The binder covers a helical patch on a DUF2017 family protein from an Acidimicrobiia bacterium, a surface that mixes oily side chains with charged ones. The binder is a nanobody of 125 residues, with three variable loops called CDR1, CDR2 and CDR3. All structures and binding effects described here come from computation, with nothing measured in the laboratory.

Target sequence, possibly one domain of the protein: MRRPFKSHREGISVRLSEIERQFLAGLPELLEAVDRAPDDPAHARLHVEAYPDDPEAQRDMTEYSGSQLAEARDADRQRFLASLDRPVLDREEAQAWLTVLGDARLALAARLGITEPGWETANEEDPERITLGFLSFLQDQLVDVLMDQL

Starting nanobody: EVQLQASGGGFVQPGGSLRLSCAASGYSSLFYAIGWFRQAPGKEREFVSAISLSSSGTTYYADSVKGRFTISRDNSKNTVYLQMNSLRAEDTATYYCAPLFPGFDLYSARGYRYWGQGTQVTVSS

The two are predicted to dock like this:
């Protein structure tokens, strides 16, 4: 099968189809919608509380560092979007890709209720399982290339 | 490149029927659903119906067309159909079909891509 990422002297080369790029281009908007929707099953998976048993401490943490966390998420998503059409990713871009791919995988799995072992081997013709498999494949391949460069 | 072509429009009297077709040169395994939208002059494109490409084949309808329109899929021909019965003057519009990527709301045009040319449906006496 096609290798989406390869080691390159100047970083990591990327080889994706136009359809794959258009799908990935929508992920930041999907994640932003999750951030704004506390009732979305994906929201809790992406917004793990530091003090789940202490509401006052959790509220203080959210107020104190909430804008910094939001800025970091936005920066990763913007770097991901800006690099989607680049033939070669630098290390910061590759890290942004890992973050966005990982978050998207968790969000979609949570929305689809996939929590049981063996979900990756279920009916591969279902689009939701194909999509999660694709995100997992990209994430695994990108990790493998980054580890080889260490 | 993926192209979806809507066809089957025409002129009908109120109460009449039409069957629209949405054919693709090829489906991507990343498409989650195929949706029908319509747009009347001076109005925004509005959701009509959608069918999931999952094995469940779940169908969705706008309230204004429930009970009158039926969406279906022929997997062997990569074609989605919209059977429109009991047509009314307010159903007059250009009808479009498009694929939806996963993670987007089926009822919103926002996640749909590869909008093709539409097919005109005119309901008039």
């Amino acid at each position: 099968m096609r290798r989406p990422f390869k080691s390159h002297r100047e970083g990591i080369s990327v080889r994706l189809s136009e359809i794959e790029r258009q799908f990935l281009a929508g992920l930041p908007e999907l994640l932003e919608a999750v951030d704004r929707a506390p009732d979305d099953p994906a929201h809790a998976r992406l917004h793990v509380e530091a003090y789940p048993d202490d509401p006052e401490a959790q509220r203080d943490m959210t107020e104190y560092s909430g804008s910094q966390l939001a800025e970091a998420r936005d920066a990763d998503r913007q770097r991901f979007l800006a690099s989607l059409d680049r033939p070669v990713l630098d290390r910061e871009e590759a890290q942004a890709w890992l973050t966005v791919l990982g978050d998207a995988r968790l969000a979609l799995a949570a929305r689809l209720g996939i929590t049981e072992p063996g979900w990756e081997t279920a009916n591969e013709e279902d689009p939701e399982r194909i999509t999660l498999g694709f995100l997992s494949f990209l994430q695994d391949q990108l990790v493998d290339v980054l580890m080889d460069q260490l | 490149e993926v192209q979806l072509q809507a066809s089957g429009g025409g002129f009908v009297q109120p109460g009449g029927s039409l069957r629209l077709s949405c054919a693709a040169s090829g489906y991507s395994s990343l498409f989650y659903a195929i949706g029908w939208f319509r747009q009347a002059p001076g109005k925004e494109r509005e959701f009509v119906s959608a069918i999931s490409l999952s094995s469940s084949g779940t169908t969705y309808y706008a309230d204004s067309v429930k009970g009158r329109f039926t969406i279906s899929r022929d997997n062997s021909k990569n074609t989605v159909y919209l059977q429109m019965n009991s047509l009314r003057a307010e159903d007059t519009a250009t009808y479009y079909c498009a694929p939806l990527f996963p993670g987007f709301d089926l009822y919103s045009a926002r996640g749909y891509r590869y909008w093709g040319q539409g097919t005109q449906v005119t309901v008039s006496s």

Residues are numbered sequentially along each chain, without an antibody numbering scheme. In the starting model, the binder's CDR1 and CDR3 lie against the target's I19, F23 and their neighbours, while CDR2 reaches the target's D126. Each candidate makes one mutation in the best design so far and is compared with that design.

## Candidate 1: Y32F

What happens when Y32F removes a hydroxyl group from CDR1?

Prediction: The candidate scores below the starting design, and the mutation is dropped. The binder's Y32 only grazes the target's P127 and E128, yet with phenylalanine the model finds no reliable placement for the nanobody. The hydroxyl may suit this partly polar edge of the site or help support the loop, but such faint contacts cannot establish the cause.

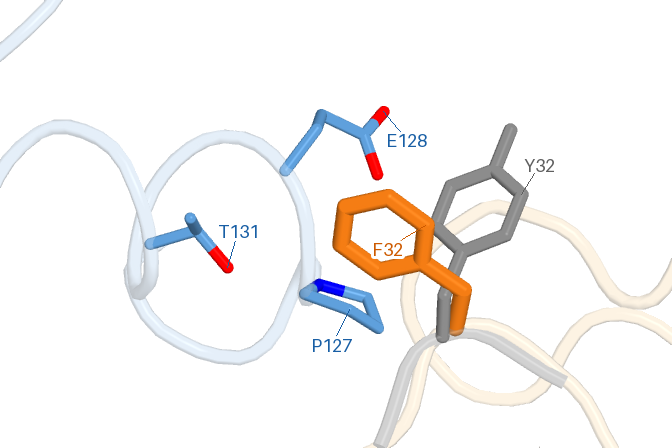
Y32F is laid onto the earlier design's pose near target P127, E128 and T131, with the old side chain gray, the new one orange and the target's residues blue. In every panel, a dashed line is a polar contact in that particular model; the text follows the consensus of the predictions, so the two can differ.

## Candidate 2: R110H

How does the design fare with R110H in CDR3?

Prediction: It is predicted to bind more tightly, so H110 is carried forward. The binder's R110 rests against the target's E29 and forms a salt bridge with it. Histidine also rests there but makes a hydrogen bond instead. Exposed salt bridges often contribute little because water competes for both charges, so a shorter, less flexible side chain may engage the same glutamate at a lower cost.

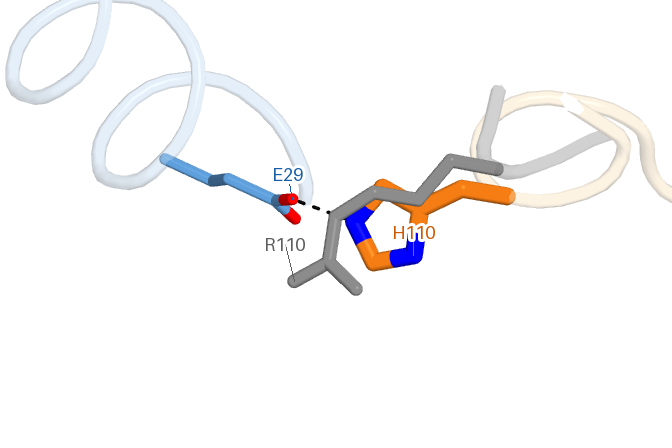
R110H is shown beside the target's E29.

## Candidate 3: P102A

What is the effect of P102A, which replaces a proline in CDR3 with alanine?

Prediction: Predicted binding is much stronger, and A102 joins H110 in the best design so far. The proline lies against the target's F23 and T131, whereas alanine keeps T131 and meets E128. Nearby, the binder's F104 leaves the target's E29 and settles against F23. Removing the proline ring probably lets the loop adjust, giving F104 an aromatic partner in place of a charged one.

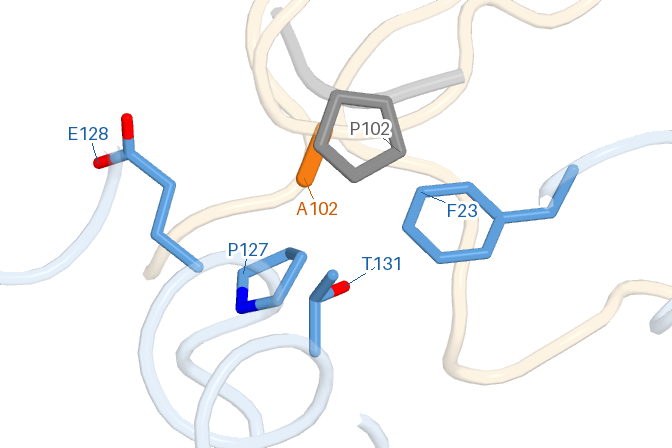
P102A is shown with the target's F23, P127, E128 and T131.

## Candidate 4: G103K

What follows when G103K puts a long, positively charged side chain in CDR3?

Prediction: This candidate is a far poorer predicted binder and is set aside. The binder's G103 makes a backbone hydrogen bond to the target's R111, and lysine preserves it. However, the binder's A102 loses the target's E128 and T131, and the binder's L30 also parts from T131. A positive charge may sit badly beside the target's R111 and oily L108, disturbing the packing around it.

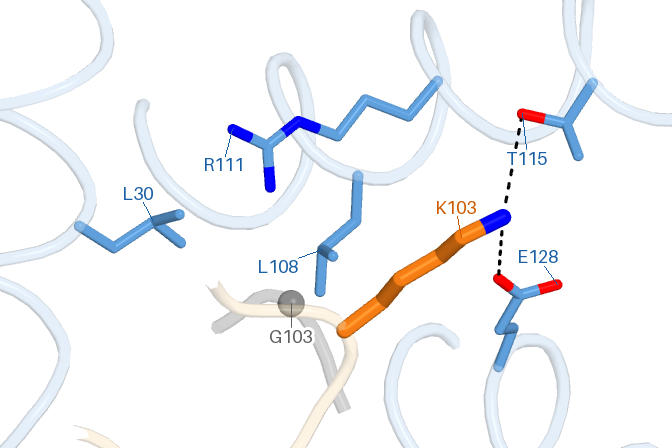
G103K is shown among the target's L30, L108, R111, T115 and E128.

## Candidate 5: F31P

How does CDR1 respond to F31P?

Prediction: The design scores far below the best so far, which keeps F31. That phenylalanine merely brushes the target's P127, but the proline variant has no dependable binding position. Proline restricts the backbone and lacks an amide hydrogen, so it could distort the loop that presents the binder's L30 to the target. Losing the aromatic ring may also remove support within the nanobody.

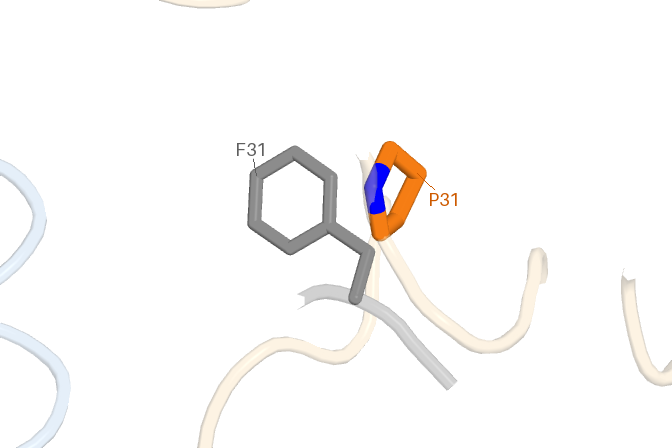
F31P is laid onto the earlier design's pose, with no target residue close enough to be drawn.

## Candidate 6: F104N

What does F104N do by trading an aromatic ring in CDR3 for a small amide?

Prediction: Predicted binding is weaker, so F104 stays. Its ring lies across the target's F23, G26 and L30, while asparagine makes only glancing contact with F23, L27 and L30. The nanobody shifts, picking up contacts at the target's P127, G26 and Q22, but the binder's S28 loses I19 and its L30 loses F23 and T131. Asparagine is probably too small and polar to cover this oily surface.

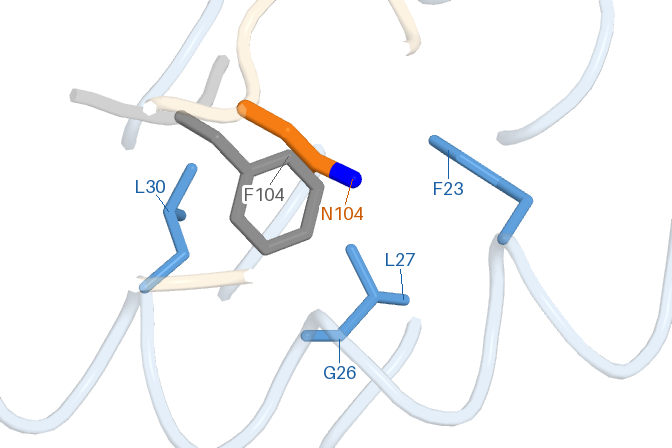
F104N is shown with the target's F23, G26, L27 and L30.

## Candidate 7: F101I

What happens with F101I, an exchange of one hydrophobic CDR3 residue for another?

Prediction: The nanobody is predicted to bind much more weakly, and the mutation is discarded. The binder's F101 spans the target's I19, Q22 and F23. With isoleucine, no trustworthy arrangement of the complex emerges. Oiliness alone seems insufficient, perhaps because a broad, flat ring covers this stretch of helix in a way that a smaller, branched side chain cannot.

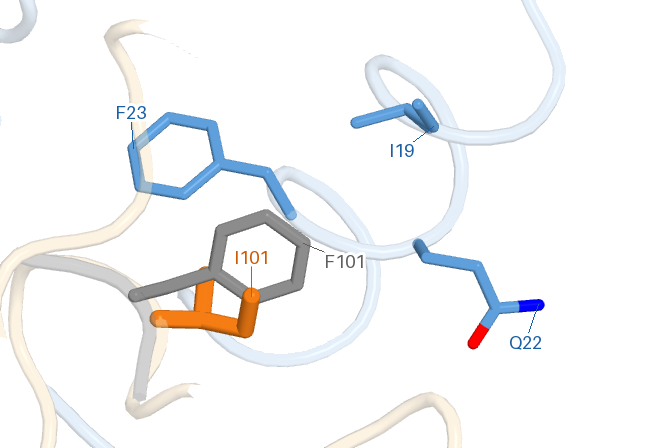
F101I is laid onto the earlier design's pose beside the target's I19, Q22 and F23.

## Candidate 8: G103D

How does a negative charge in CDR3, introduced by G103D, affect the design?

Prediction: The result is a much poorer predicted binder, and glycine remains. The backbone hydrogen bond from the binder's G103 to the target's R111 has no clear counterpart, because the variant's placement is uncertain. Aspartate could in principle pair with R111, but it would also lie near the target's leucines and acidic E128. Together with the lysine result, this suggests that the spot disfavors charge of either sign.

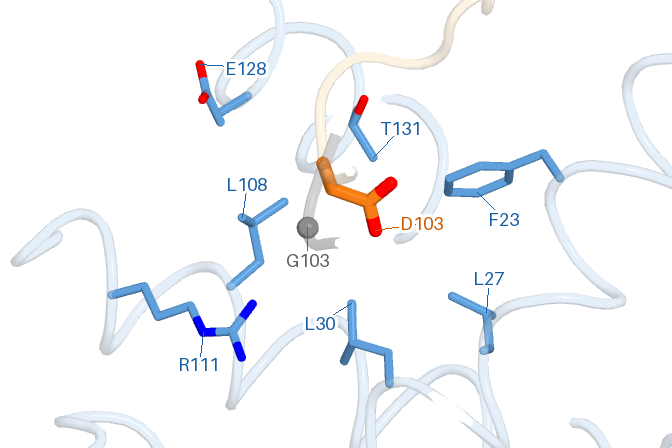
G103D is shown with the target's F23, L27, L30, L108, R111, E128 and T131.

## Candidate 9: Y114R

What comes of Y114R, at the end of CDR3?

Prediction: Predicted binding is far weaker, so the tyrosine is retained. The binder's Y114 lightly touches the target's E18, I19 and Q22. Arginine forms a salt bridge with E18 and leans on Q22, while the binder's S55 gains hydrogen bonding to the target's D126. Meanwhile, the binder's S28, L30 and Y32 lose the target's I19, F23 and E128, respectively. The added polar contacts apparently cannot make up for the lost CDR1 packing.

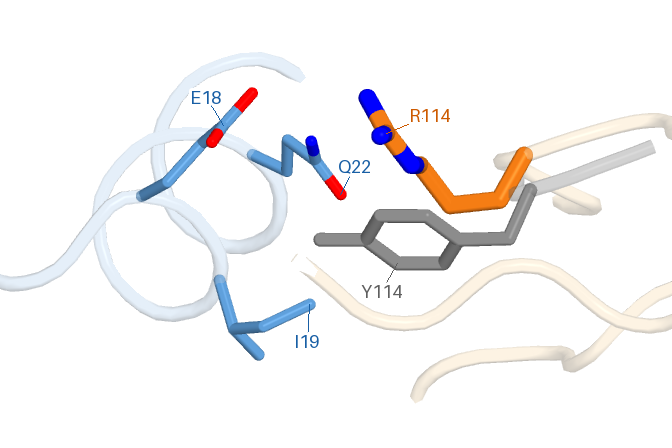
Y114R is shown beside the target's E18, I19 and Q22.

## Candidate 10: S52N

What does S52N, a swap between polar residues in CDR2, do to the design?

Prediction: It scores about level with the best design so far and is not adopted. Neither serine nor asparagine at this binder position makes lasting contact with the target. That probably explains the indifference, since the new amide has no partner across the interface.

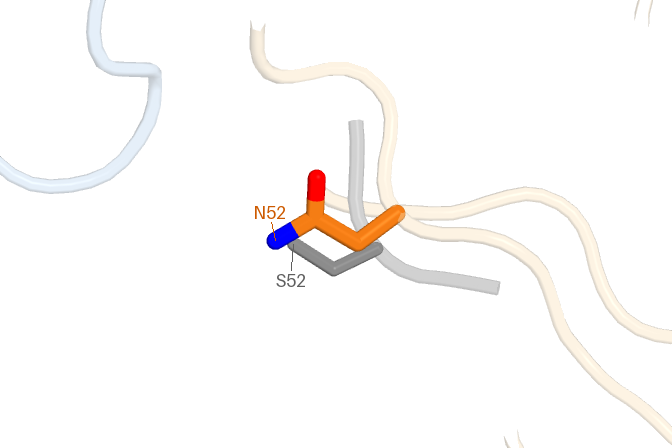
S52N is shown with no target residue near enough to be drawn.

## Candidate 11: F101L

How does leucine perform in CDR3, through the mutation F101L?

Prediction: This candidate scores far below the best design so far, and F101 stays. The phenylalanine's packing against the target's I19, Q22 and F23 again gives way to an unresolved binding position. Leucine branches farther from the backbone than isoleucine does, so the shared outcome points to the missing ring more than to the site of branching.

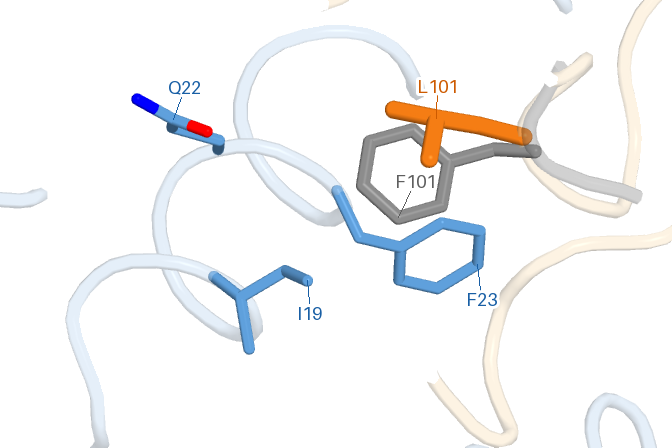
F101L is shown with the target's I19, Q22 and F23.

## Candidate 12: G103V

What happens when G103V gives CDR3 a compact hydrophobic side chain?

Prediction: The variant is predicted to bind more weakly and is not kept. Valine reaches the target's L108 and T131, but the glycine's backbone hydrogen bond to R111 disappears. The nanobody shifts, and CDR3 gains contacts with the target's P127, L27 and Q22 as CDR1 loses contacts with I19, F23 and E128. Valine's branch next to the backbone may hinder the loop shape that supports the hydrogen bond.

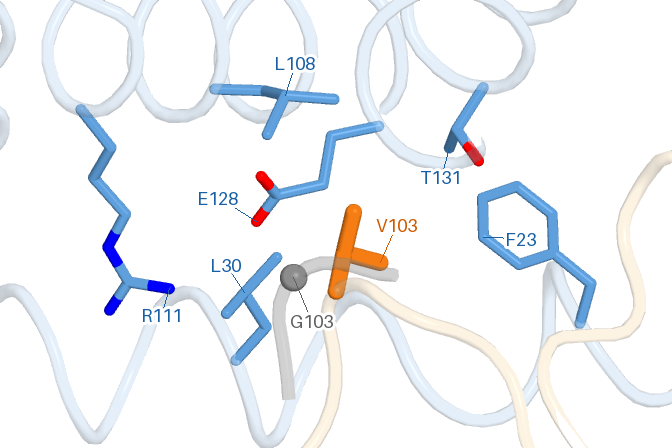
G103V is shown with the target's F23, L30, L108, R111, E128 and T131.

## Candidate 13: G103F

What is the result of G103F, which places an aromatic ring at the same position?

Prediction: Predicted binding is stronger, and F103 is carried forward with A102 and H110. Phenylalanine preserves the backbone hydrogen bond to the target's R111 and adds packing against L108, L112, E128 and T131. The binder's S54 also comes to rest on the target's P127. The site evidently has room for a large side chain. Phenylalanine probably suits it because it carries neither the charge of lysine and aspartate nor the early branch of valine.

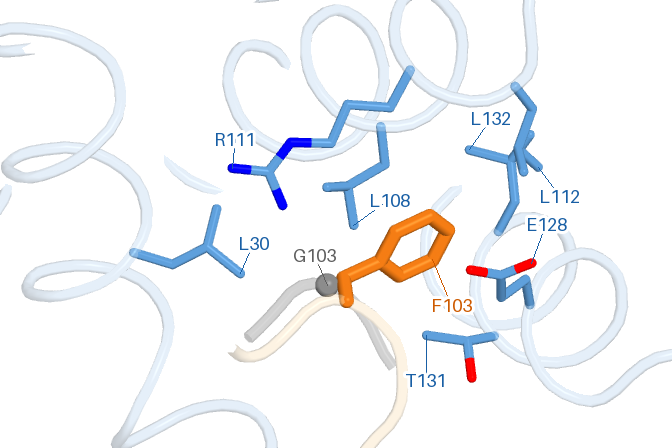
G103F is shown among the target's L30, L108, R111, L112, E128, T131 and L132.

## Candidate 14: F31Y

What changes when F31Y adds a hydroxyl group to CDR1?

Prediction: The candidate is a poorer predicted binder, so F31 is kept. Whereas phenylalanine skims the target's P127, tyrosine lies against I19, and the neighbouring binder residue L30 loses the target's F23. The ring's new position may draw the loop away from more useful packing. As with proline, the effect could work through the shape of CDR1.

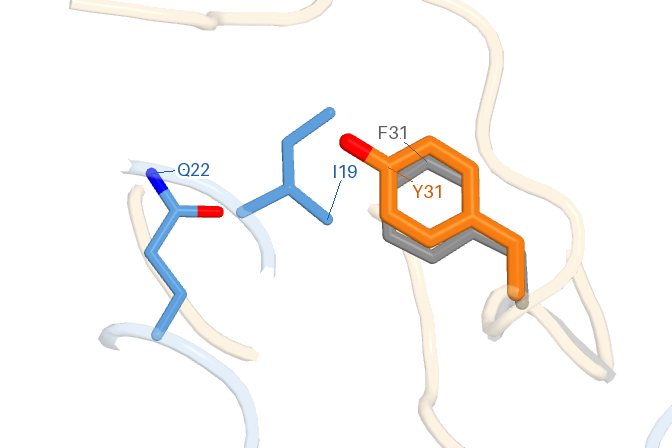
F31Y is shown near the target's I19 and Q22.

## Candidate 15: A109P

How does the design respond to A109P, which restricts the CDR3 backbone?

Prediction: Predicted binding is essentially unchanged, and A109 remains. Neither alanine nor proline holds a persistent contact with the target here. Elsewhere, the binder's R113 gains a hydrogen bond to the target's Q22, while its S54 loses P127. These changes may offset each other, or both may matter little.

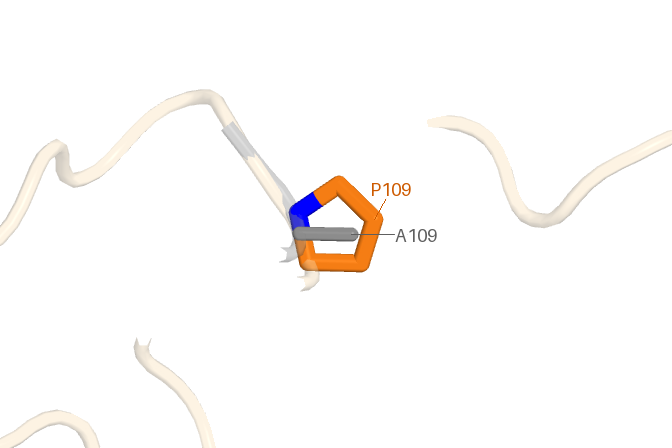
A109P is shown with no target residue within drawing range.

## The final design and its interface

The best design overall is candidate 13, which carries R110H, P102A and G103F and is predicted to bind much more tightly than the starting nanobody. The model places it on the target with confidence.

Final sequence: EVQLQASGGGFVQPGGSLRLSCAASGYSSLFYAIGWFRQAPGKEREFVSAISLSSSGTTYYADSVKGRFTISRDNSKNTVYLQMNSLRAEDTATYYCAPLFAFFDLYSAHGYRYWGQGTQVTVSS

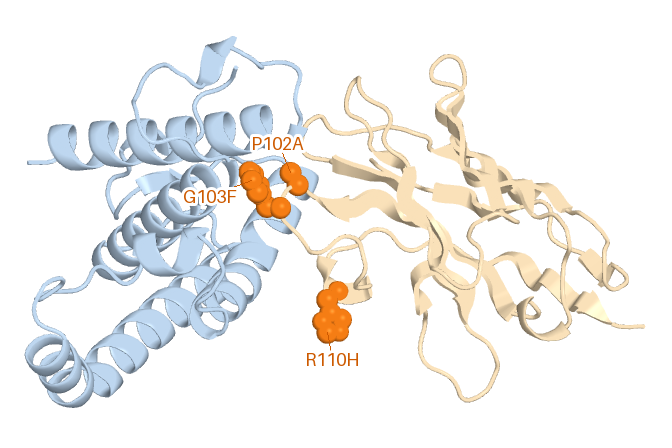
The whole final complex is shown with the target pale blue, the binder pale orange and the side chains that differ from the start as orange spheres.

The predictions favor an interface built around binder positions 101 to 104. Position 101 calls for an aromatic ring over the target's I19, Q22 and F23, and position 104 for another over F23, G26 and L30. Alanine does better than proline at 102. At 103, phenylalanine reaches the target's L108 and L112 while keeping the backbone hydrogen bond to R111.

Around this core, the models favor keeping the binder's L30 against the target's F23, with F31 and Y32 beside it, and Y114 against the target's E18 and Q22. Histidine is preferred to arginine at 110, although its contact with the target's E29 is not among those in the final model. The substitutions tried at 52 and 109 make little difference.

The predictions argue against charge or valine at 103, aliphatic replacements at 101, a small polar residue at 104 and proline at 31. They also disfavor gaining a salt bridge or other peripheral contact at the expense of CDR1 packing.